Target, the bacterial phosphohistidine phosphatase SixA: MKLLLVRHAIAEDTETFNAAGGGSDALRPLTEAGRKKMRKGANRLRTQLSGIDLLASSPLLRARETADIIARAFGEVPVVERTELDYHAPVEVALGWLEQLPGSGTVLVVGHQPHLGLLAGLLLTGAARPLIAFRKGGAALLEFPDRISAGEGVLHWVLTASQLRSLKQD

Starting minibinder, 80 residues: SKEEEYKFTAQMLEFAVKSNFPDISSKDLEEYVKEFVEDTGGSISSDAEELYKKLKEYSSKFGLNDDEKVEAVLKELKDP

In silico complex, binder last:
């Protein structure tokens, strides 16, 4: 099965959002520029995948908005929110959820740094350590011979958001 | 739990420091993270100026004196 790890796109600056009385950090949204760039990247990513069988997101707004953009690019794929993808959750909890998924198809998850980088370490090496430095809107493609399990992942590629936008168009 | 909070802070800091100071030895990185987490009680200050001062203190202790990279560590810790 294939697993894509995606870091949420460019969000409003944390200090600017807080100074404007923006509320909880969970509500900090993408910027307009971040949404535009993510739409381009998601459309180019569509040429690299046959489809998405499960599209999951952290419940934080910046992650959900990123997932919604990807969902639209892939033909309005339903988005499910998972608290296991919130960066406050231990990466082992995210793994526990991923292990329950079928051993076939394509799964895409939208999350956060450093959570995704540590999760990638766990999936690729068996140890939750800093392995992939995801940039905002960047992605990694992993493949598993069957069900997702620690240390069994094979890394196909890691691309920044700008590299995703540079992929050939259909 | 408090143990989970300490582990989380340690992992975030380890990633941010290694990413911005890739030449730091594994021994120094482990010691930096351990001492920072013990000093802060495993919590990351919501006050950016207070967090920056603490990061600069520990970065300087390990010879990591690039202020732009210390600020990059701060930004990564504040923007998960």
């Amino acid at each position: 099965m294939k697993l894509l790890l995606v870091r949420h796109a460019i969000a409003e600056d944390t200090e600017t959002f807080n100074a404007a009385g923006g509320g909880s950090d969970a509500l900090r949204p993408l910027t307009e520029a971040g949404r535009k760039k993510m739409r381009k990247g998601a459309n180019r990513l569509r040429t690299q995948l046959s489809g998405i069988d499960l599209l999951a997101s952290s419940p934080l707004l910046r992650a959900r908005e990123t997932a919604d953009i990807i969902a639209r690019a892939f033909g309005e794929v339903p988005v499910v929110e998972r608290t296991e993808l919130d960066y406050h959750a231990p990466v082992e909890v995210a793994l526990g959820w991923l292990e329950q998924l079928p051993g076939s198809g394509t799964v895409l998850v939208v999350g956060h740094q450093p959570h995704l980088g540590l999760l990638a370490g766990l999936l690729l090496t068996g140890a939750a350590r800093p392995l992939i430095a995801f940039r905002k809107g960047g992605a990694a493609l992993l493949e598993f011979p069957d069900r997702i399990s620690a240390g069994e992942g094979v890394l196909h590629w890691v691309l920044t958001a700008s590299q995703l936008r540079s992929l050939k168009q259909d | 739990s408090k143990e989970e909070e300490y582990k989380f802070t340690a992992q975030m800091l380890e990633f941010a420091v290694k990413s911005n100071f890739p030449d730091i030895s594994s021994k120094d990185l482990e010691e930096y993270v351990k001492e920072f987490v013990e000093d802060t009680g495993g919590s990351i200050s919501s006050d950016a100026e207070e967090l920056y001062k603490k990061l600069k203190e520990y970065s300087s202790k390990f010879g990591l004196n690039d202020d732009e990279k210390v600020e990059a560590v701060l930004k990564e810790l504040k923007d998960p």

The site has two parts. The binder's first helix lies against a largely nonpolar target patch that includes Tyr87, Pro114, Leu118 and Pro130, while its C-terminal end meets a basic cluster including the target's Arg7, Arg28, Arg62 and Lys136. All structures and binding effects here are computed, and none has been measured. Each candidate makes replacements in the working design, the best binder so far.

## Candidate 1

Binder Glu76, in helix 4, has no lasting target contact. What does Glu76→Ala do?

Result: It scores level with the starting design, which stays. Alanine makes no lasting contact either.

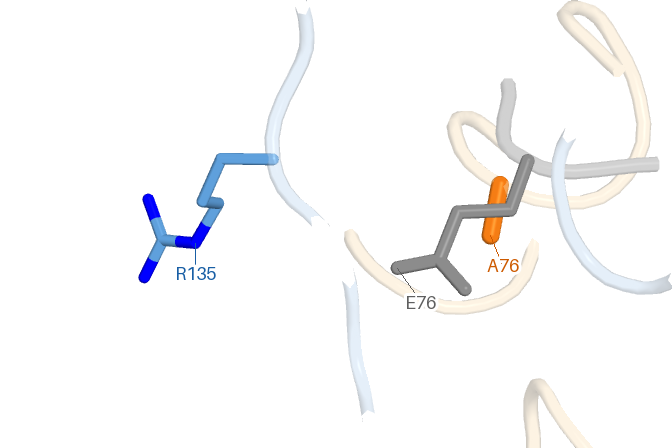
Glu76→Ala near target Arg135, with the old side chain gray, the new one orange and the target blue. The close-ups each come from a single predicted structure, whose polar contacts are dashed; the discussion ignores those that don't recur across predictions.

## Candidate 2

In helix 1, Phe8 rests on target Tyr87 and Met12 on target Pro114. How does Phe8→Ile/Met12→Trp fare?

Result: Predicted binding is about unchanged, and the pair is dropped. Ile8 loses Tyr87, while Trp12 keeps Pro114. The larger tryptophan may offset the smaller isoleucine.

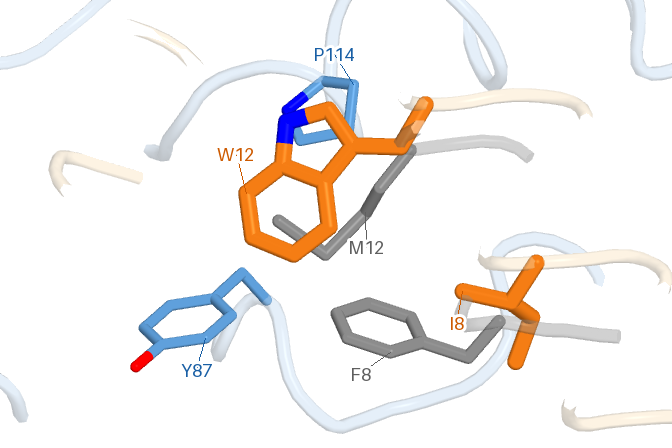
Phe8→Ile/Met12→Trp with target Tyr87 and Pro114.

## Candidate 3

Phe8 touches target Tyr87, and Glu14, also in helix 1, touches target Pro130. What follows from Phe8→Leu/Glu14→Arg?

Result: This scores about the same, so the starting design remains. Leu8 contacts target Tyr87 and His88, while Arg14 only grazes Pro130. Binder Glu76 gains a salt bridge to target Arg7, but binder Phe15 loses some packing, so gains and losses may cancel.

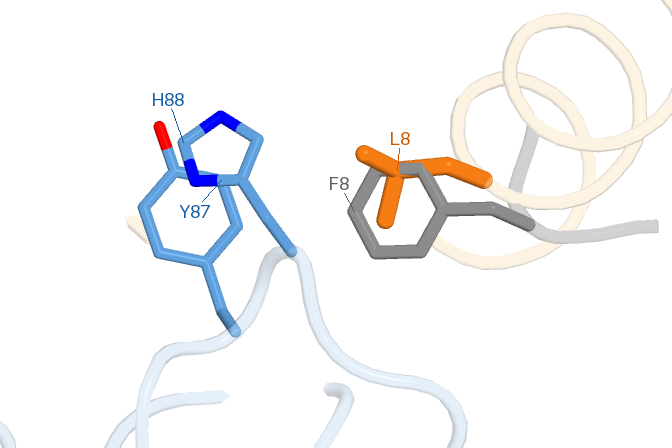
Phe8→Leu with target Tyr87 and His88.

## Candidate 4

Along helix 1, Glu14 lies on target Pro130 and Ser19 just brushes target Ala133. What about Glu14→His/Ser19→Thr?

Result: The pair is predicted to bind more tightly and joins the working design. His14 keeps Pro130, and Thr19 leans on target Arg135. Binder Phe8 and Gln11 now reach target Pro114, and binder Glu76 pairs with target Arg7. The helix may sit more snugly, though neither replacement can be credited alone.

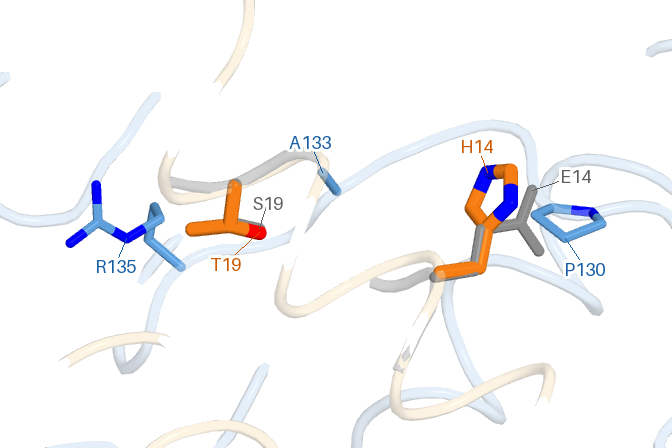
Glu14→His/Ser19→Thr with target Pro130, Ala133 and Arg135, the old binder overlaid on the new pose.

## Candidate 5

From helix 1, Phe15 contacts target Gln113, Pro114, Gly117, Pro130, Ile132 and Ala133. How does Phe15→Leu compare?

Result: It scores below the working design. Leucine retains only Pro114 and Pro130, and binder Thr19 loses target Arg135. Although hydrophobic, leucine probably cannot cover the surface the ring does.

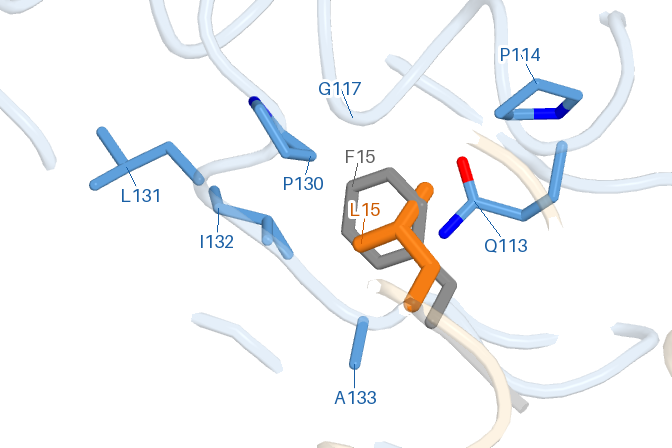
Phe15→Leu among target residues including Pro114, Gly117, Pro130 and Ile132.

## Candidate 6

Gln11, in helix 1, sits against target Pro114 and Leu118. What is the effect of Gln11→Met?

Result: The candidate is predicted to bind more weakly and is set aside. Methionine keeps both contacts and adds target Pro130, but binder Phe15 loses target Gln113. It may disturb the seating of that nearby ring.

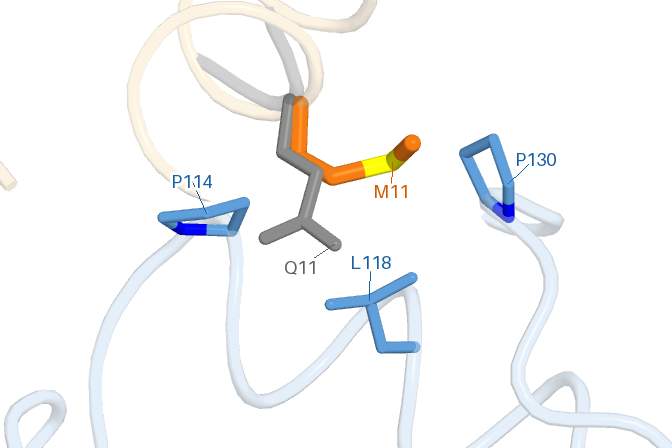
Gln11→Met with target Pro114, Leu118 and Pro130.

## Candidate 7

Ala48, in helix 3, scarcely reaches target Glu15, and Leu74, in helix 4, has no persistent target partner. Where does Ala48→Lys/Leu74→Lys land?

Result: It scores above the working design and takes its place. Lys48 lies against Glu15, while Lys74 still lacks a partner. Positive charge near the glutamate may help, but no salt bridge from Lys48 appears and neither lysine is tested alone.

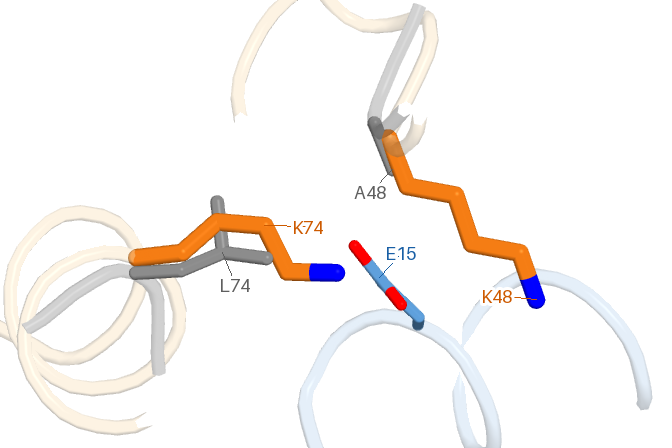
Ala48→Lys/Leu74→Lys with target Glu15.

## Candidate 8

Phe15 covers the patch around target Pro114. Asp79, in the binder's tail, forms salt bridges with target Arg28 and Lys136 and a backbone hydrogen bond to target Arg7. What does Phe15→Leu/Asp79→Tyr do?

Result: It scores far below the working design, and the complex cannot be modelled reliably. Leu15 was already unfavorable, and removing a negative charge from the basic cluster probably adds to the cost.

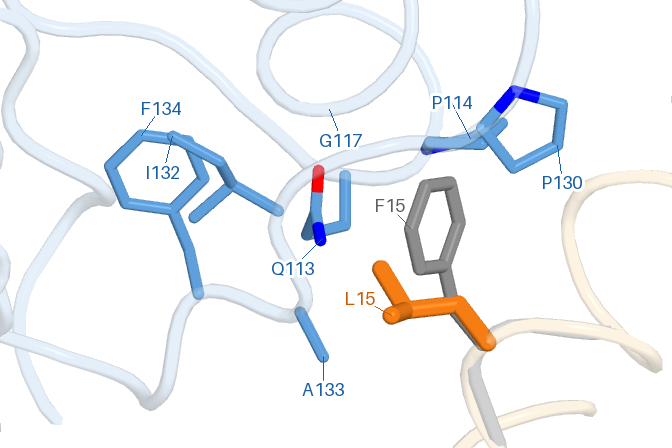
Phe15→Leu overlaid on the earlier pose, near target Pro114, Pro130 and Phe134.

## Candidate 9

Phe8 touches target Tyr87 and Pro114. Lys78, in helix 4, has a backbone hydrogen bond to target Thr14 and a salt bridge with target Glu15. How does Phe8→Tyr/Lys78→Glu fare?

Result: The pair is predicted to bind far more weakly, with no dependable placement on the target. Glu78 may repel Glu15, and the tyrosine hydroxyl may fit poorly, but their shares cannot be separated.

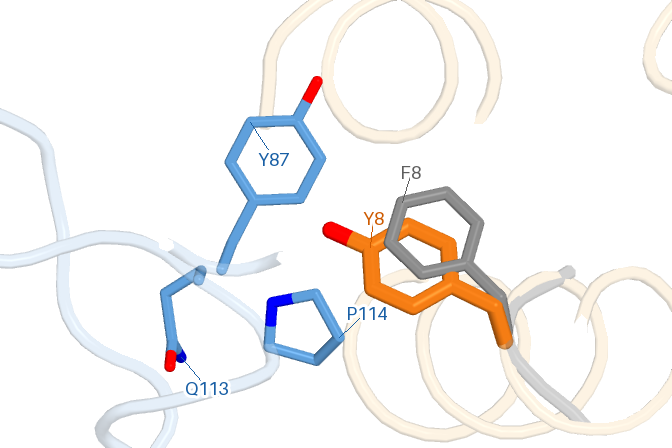
Phe8→Tyr with target Tyr87, Gln113 and Pro114.

## Candidate 10

Lys78 still engages target Thr14 and Glu15 in the working design. What happens with Lys78→Leu?

Result: Leucine scores below lysine, which stays. The backbone hydrogen bond survives but the salt bridge goes, suggesting that the positive charge matters.

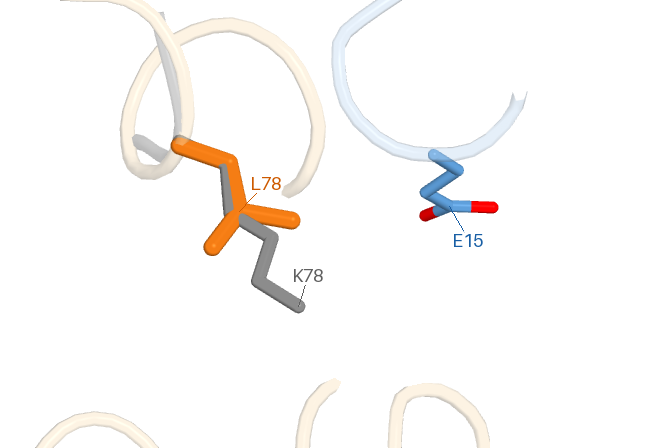
Lys78→Leu with target Glu15.

## Candidate 11

Gln11 still rests on target Pro114 and Leu118. How does Gln11→Asp compare?

Result: This candidate is predicted to bind more tightly and becomes the working design. Aspartate keeps both contacts, and binder Met12 gains target Gln113. Given methionine's result, a shorter side chain may let the helix settle better. The contacts reveal no role for the charge.

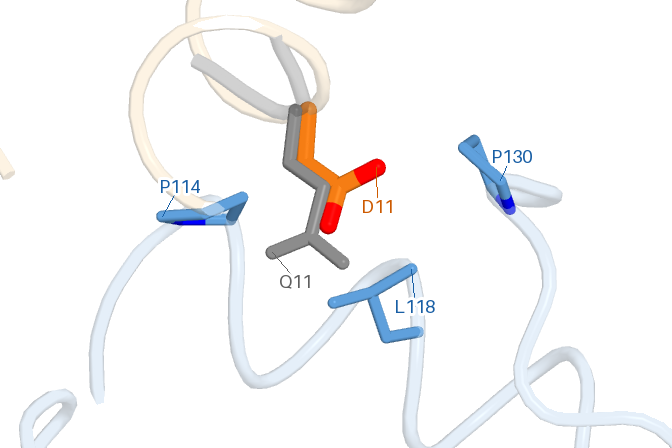
Gln11→Asp with target Pro114, Leu118 and Pro130.

## Candidate 12

Phe15 spans the target patch between Pro114 and Ala133, while Val33, in helix 2, has no stable target contact. What comes of Phe15→Leu/Val33→Ala?

Result: The pair scores below the working design. Leu15 holds only target Pro114, Pro130 and Ala133, and Ala33 gains nothing. Losing the ring is again the likely cause, though Ala33 could contribute.

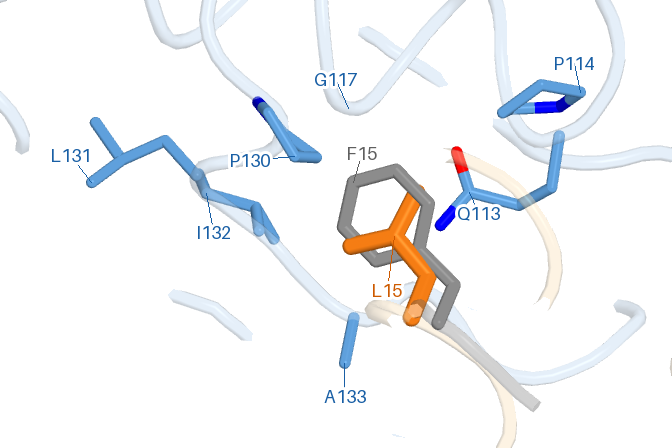
Phe15→Leu among target residues including Pro114, Pro130 and Ala133.

## Candidate 13

Met12 touches target Gln113 and Pro114, and Glu76 forms a salt bridge with target Arg7. What does Met12→Arg/Glu76→Ile do?

Result: It is predicted to bind much more weakly, and no trustworthy pose emerges. Arginine brings charge to a packing position, while isoleucine cannot pair with Arg7. Either could be responsible, since the harmless Glu76→Ala was tried before that bridge formed.

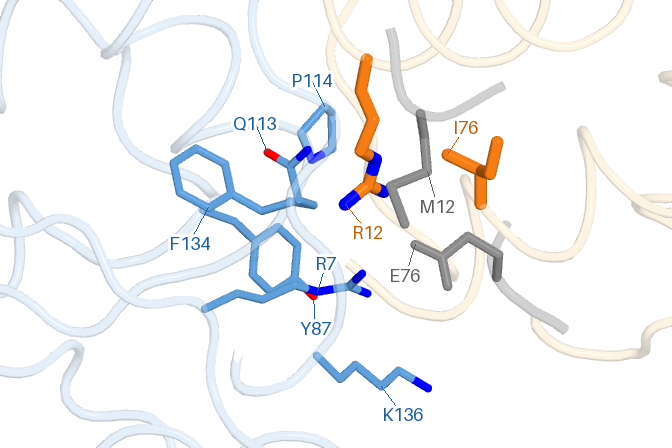
Met12→Arg/Glu76→Ile near target Arg7, Gln113 and Pro114.

## Candidate 14

The Phe15 ring lies across target residues including Pro114, Gly117 and Ile132. How does Phe15→Arg fare?

Result: Arginine scores far below phenylalanine, leaving the binder's position uncertain. Burying a charge against this mostly nonpolar surface is probably costly.

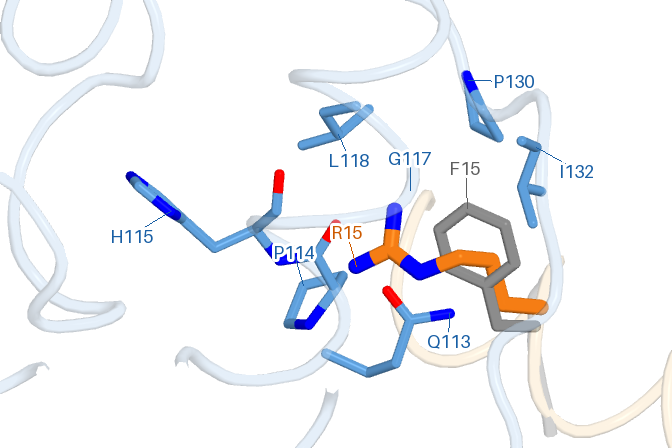
Phe15→Arg overlaid on the earlier pose, near target Pro114, Gly117, Pro130 and Ile132.

## Candidate 15

Phe8 lies against target Tyr87 and Pro114. What does Phe8→Ile do by itself?

Result: It scores far below the working design and yields no reliable complex. Branched isoleucine probably lacks the ring's reach. In candidate 2, Trp12 may have compensated, or Phe8 may have mattered less before it touched Pro114.

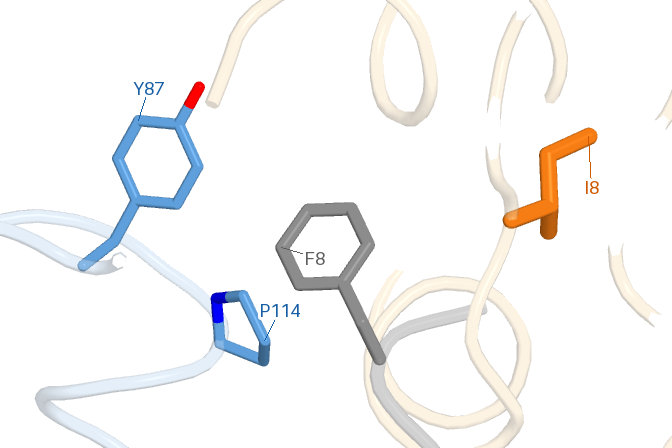
Phe8→Ile overlaid on the earlier pose, with target Tyr87 and Pro114.

## What the predictions favor

The best design is candidate 11, which scores far above the start and has a confidently modelled interface. It carries Gln11→Asp/Glu14→His/Ser19→Thr/Ala48→Lys/Leu74→Lys.

Final sequence: SKEEEYKFTADMLHFAVKTNFPDISSKDLEEYVKEFVEDTGGSISSDKEELYKKLKEYSSKFGLNDDEKVEAVKKELKDP

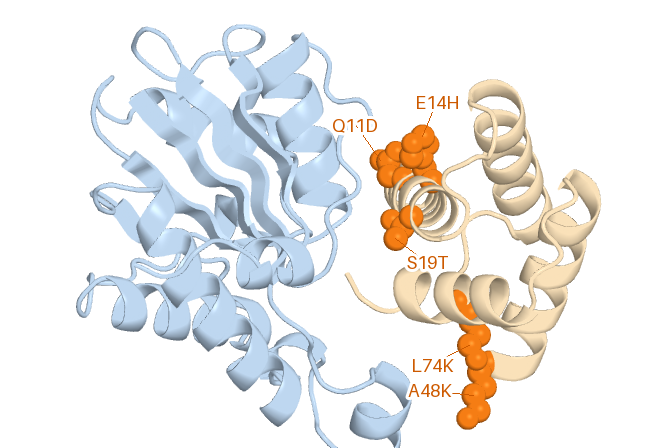
The final complex, with the target pale blue, the binder pale orange and side chains that differ from the start as orange spheres.

On binder helix 1, the predictions favor phenylalanine at 8 and 15, flanking target Pro114, and a short aspartate at 11. Uncharged Met12 adds packing. His14 with Thr19, and Lys48 with Lys74, are supported only as pairs, and neither lysine appears in the final interface.

At the binder's C-terminal end, they favor complementary charges: Lys78 for target Glu15 and, less directly tested, Glu76 for target Arg7 and Asp79 for target Arg28 and Lys136. Binder Pro80, never varied, adds backbone hydrogen bonds to target His8 and Arg62.

They argue against leucine or arginine at 15, isoleucine alone at 8, methionine at 11, and giving up the positive charge at 78.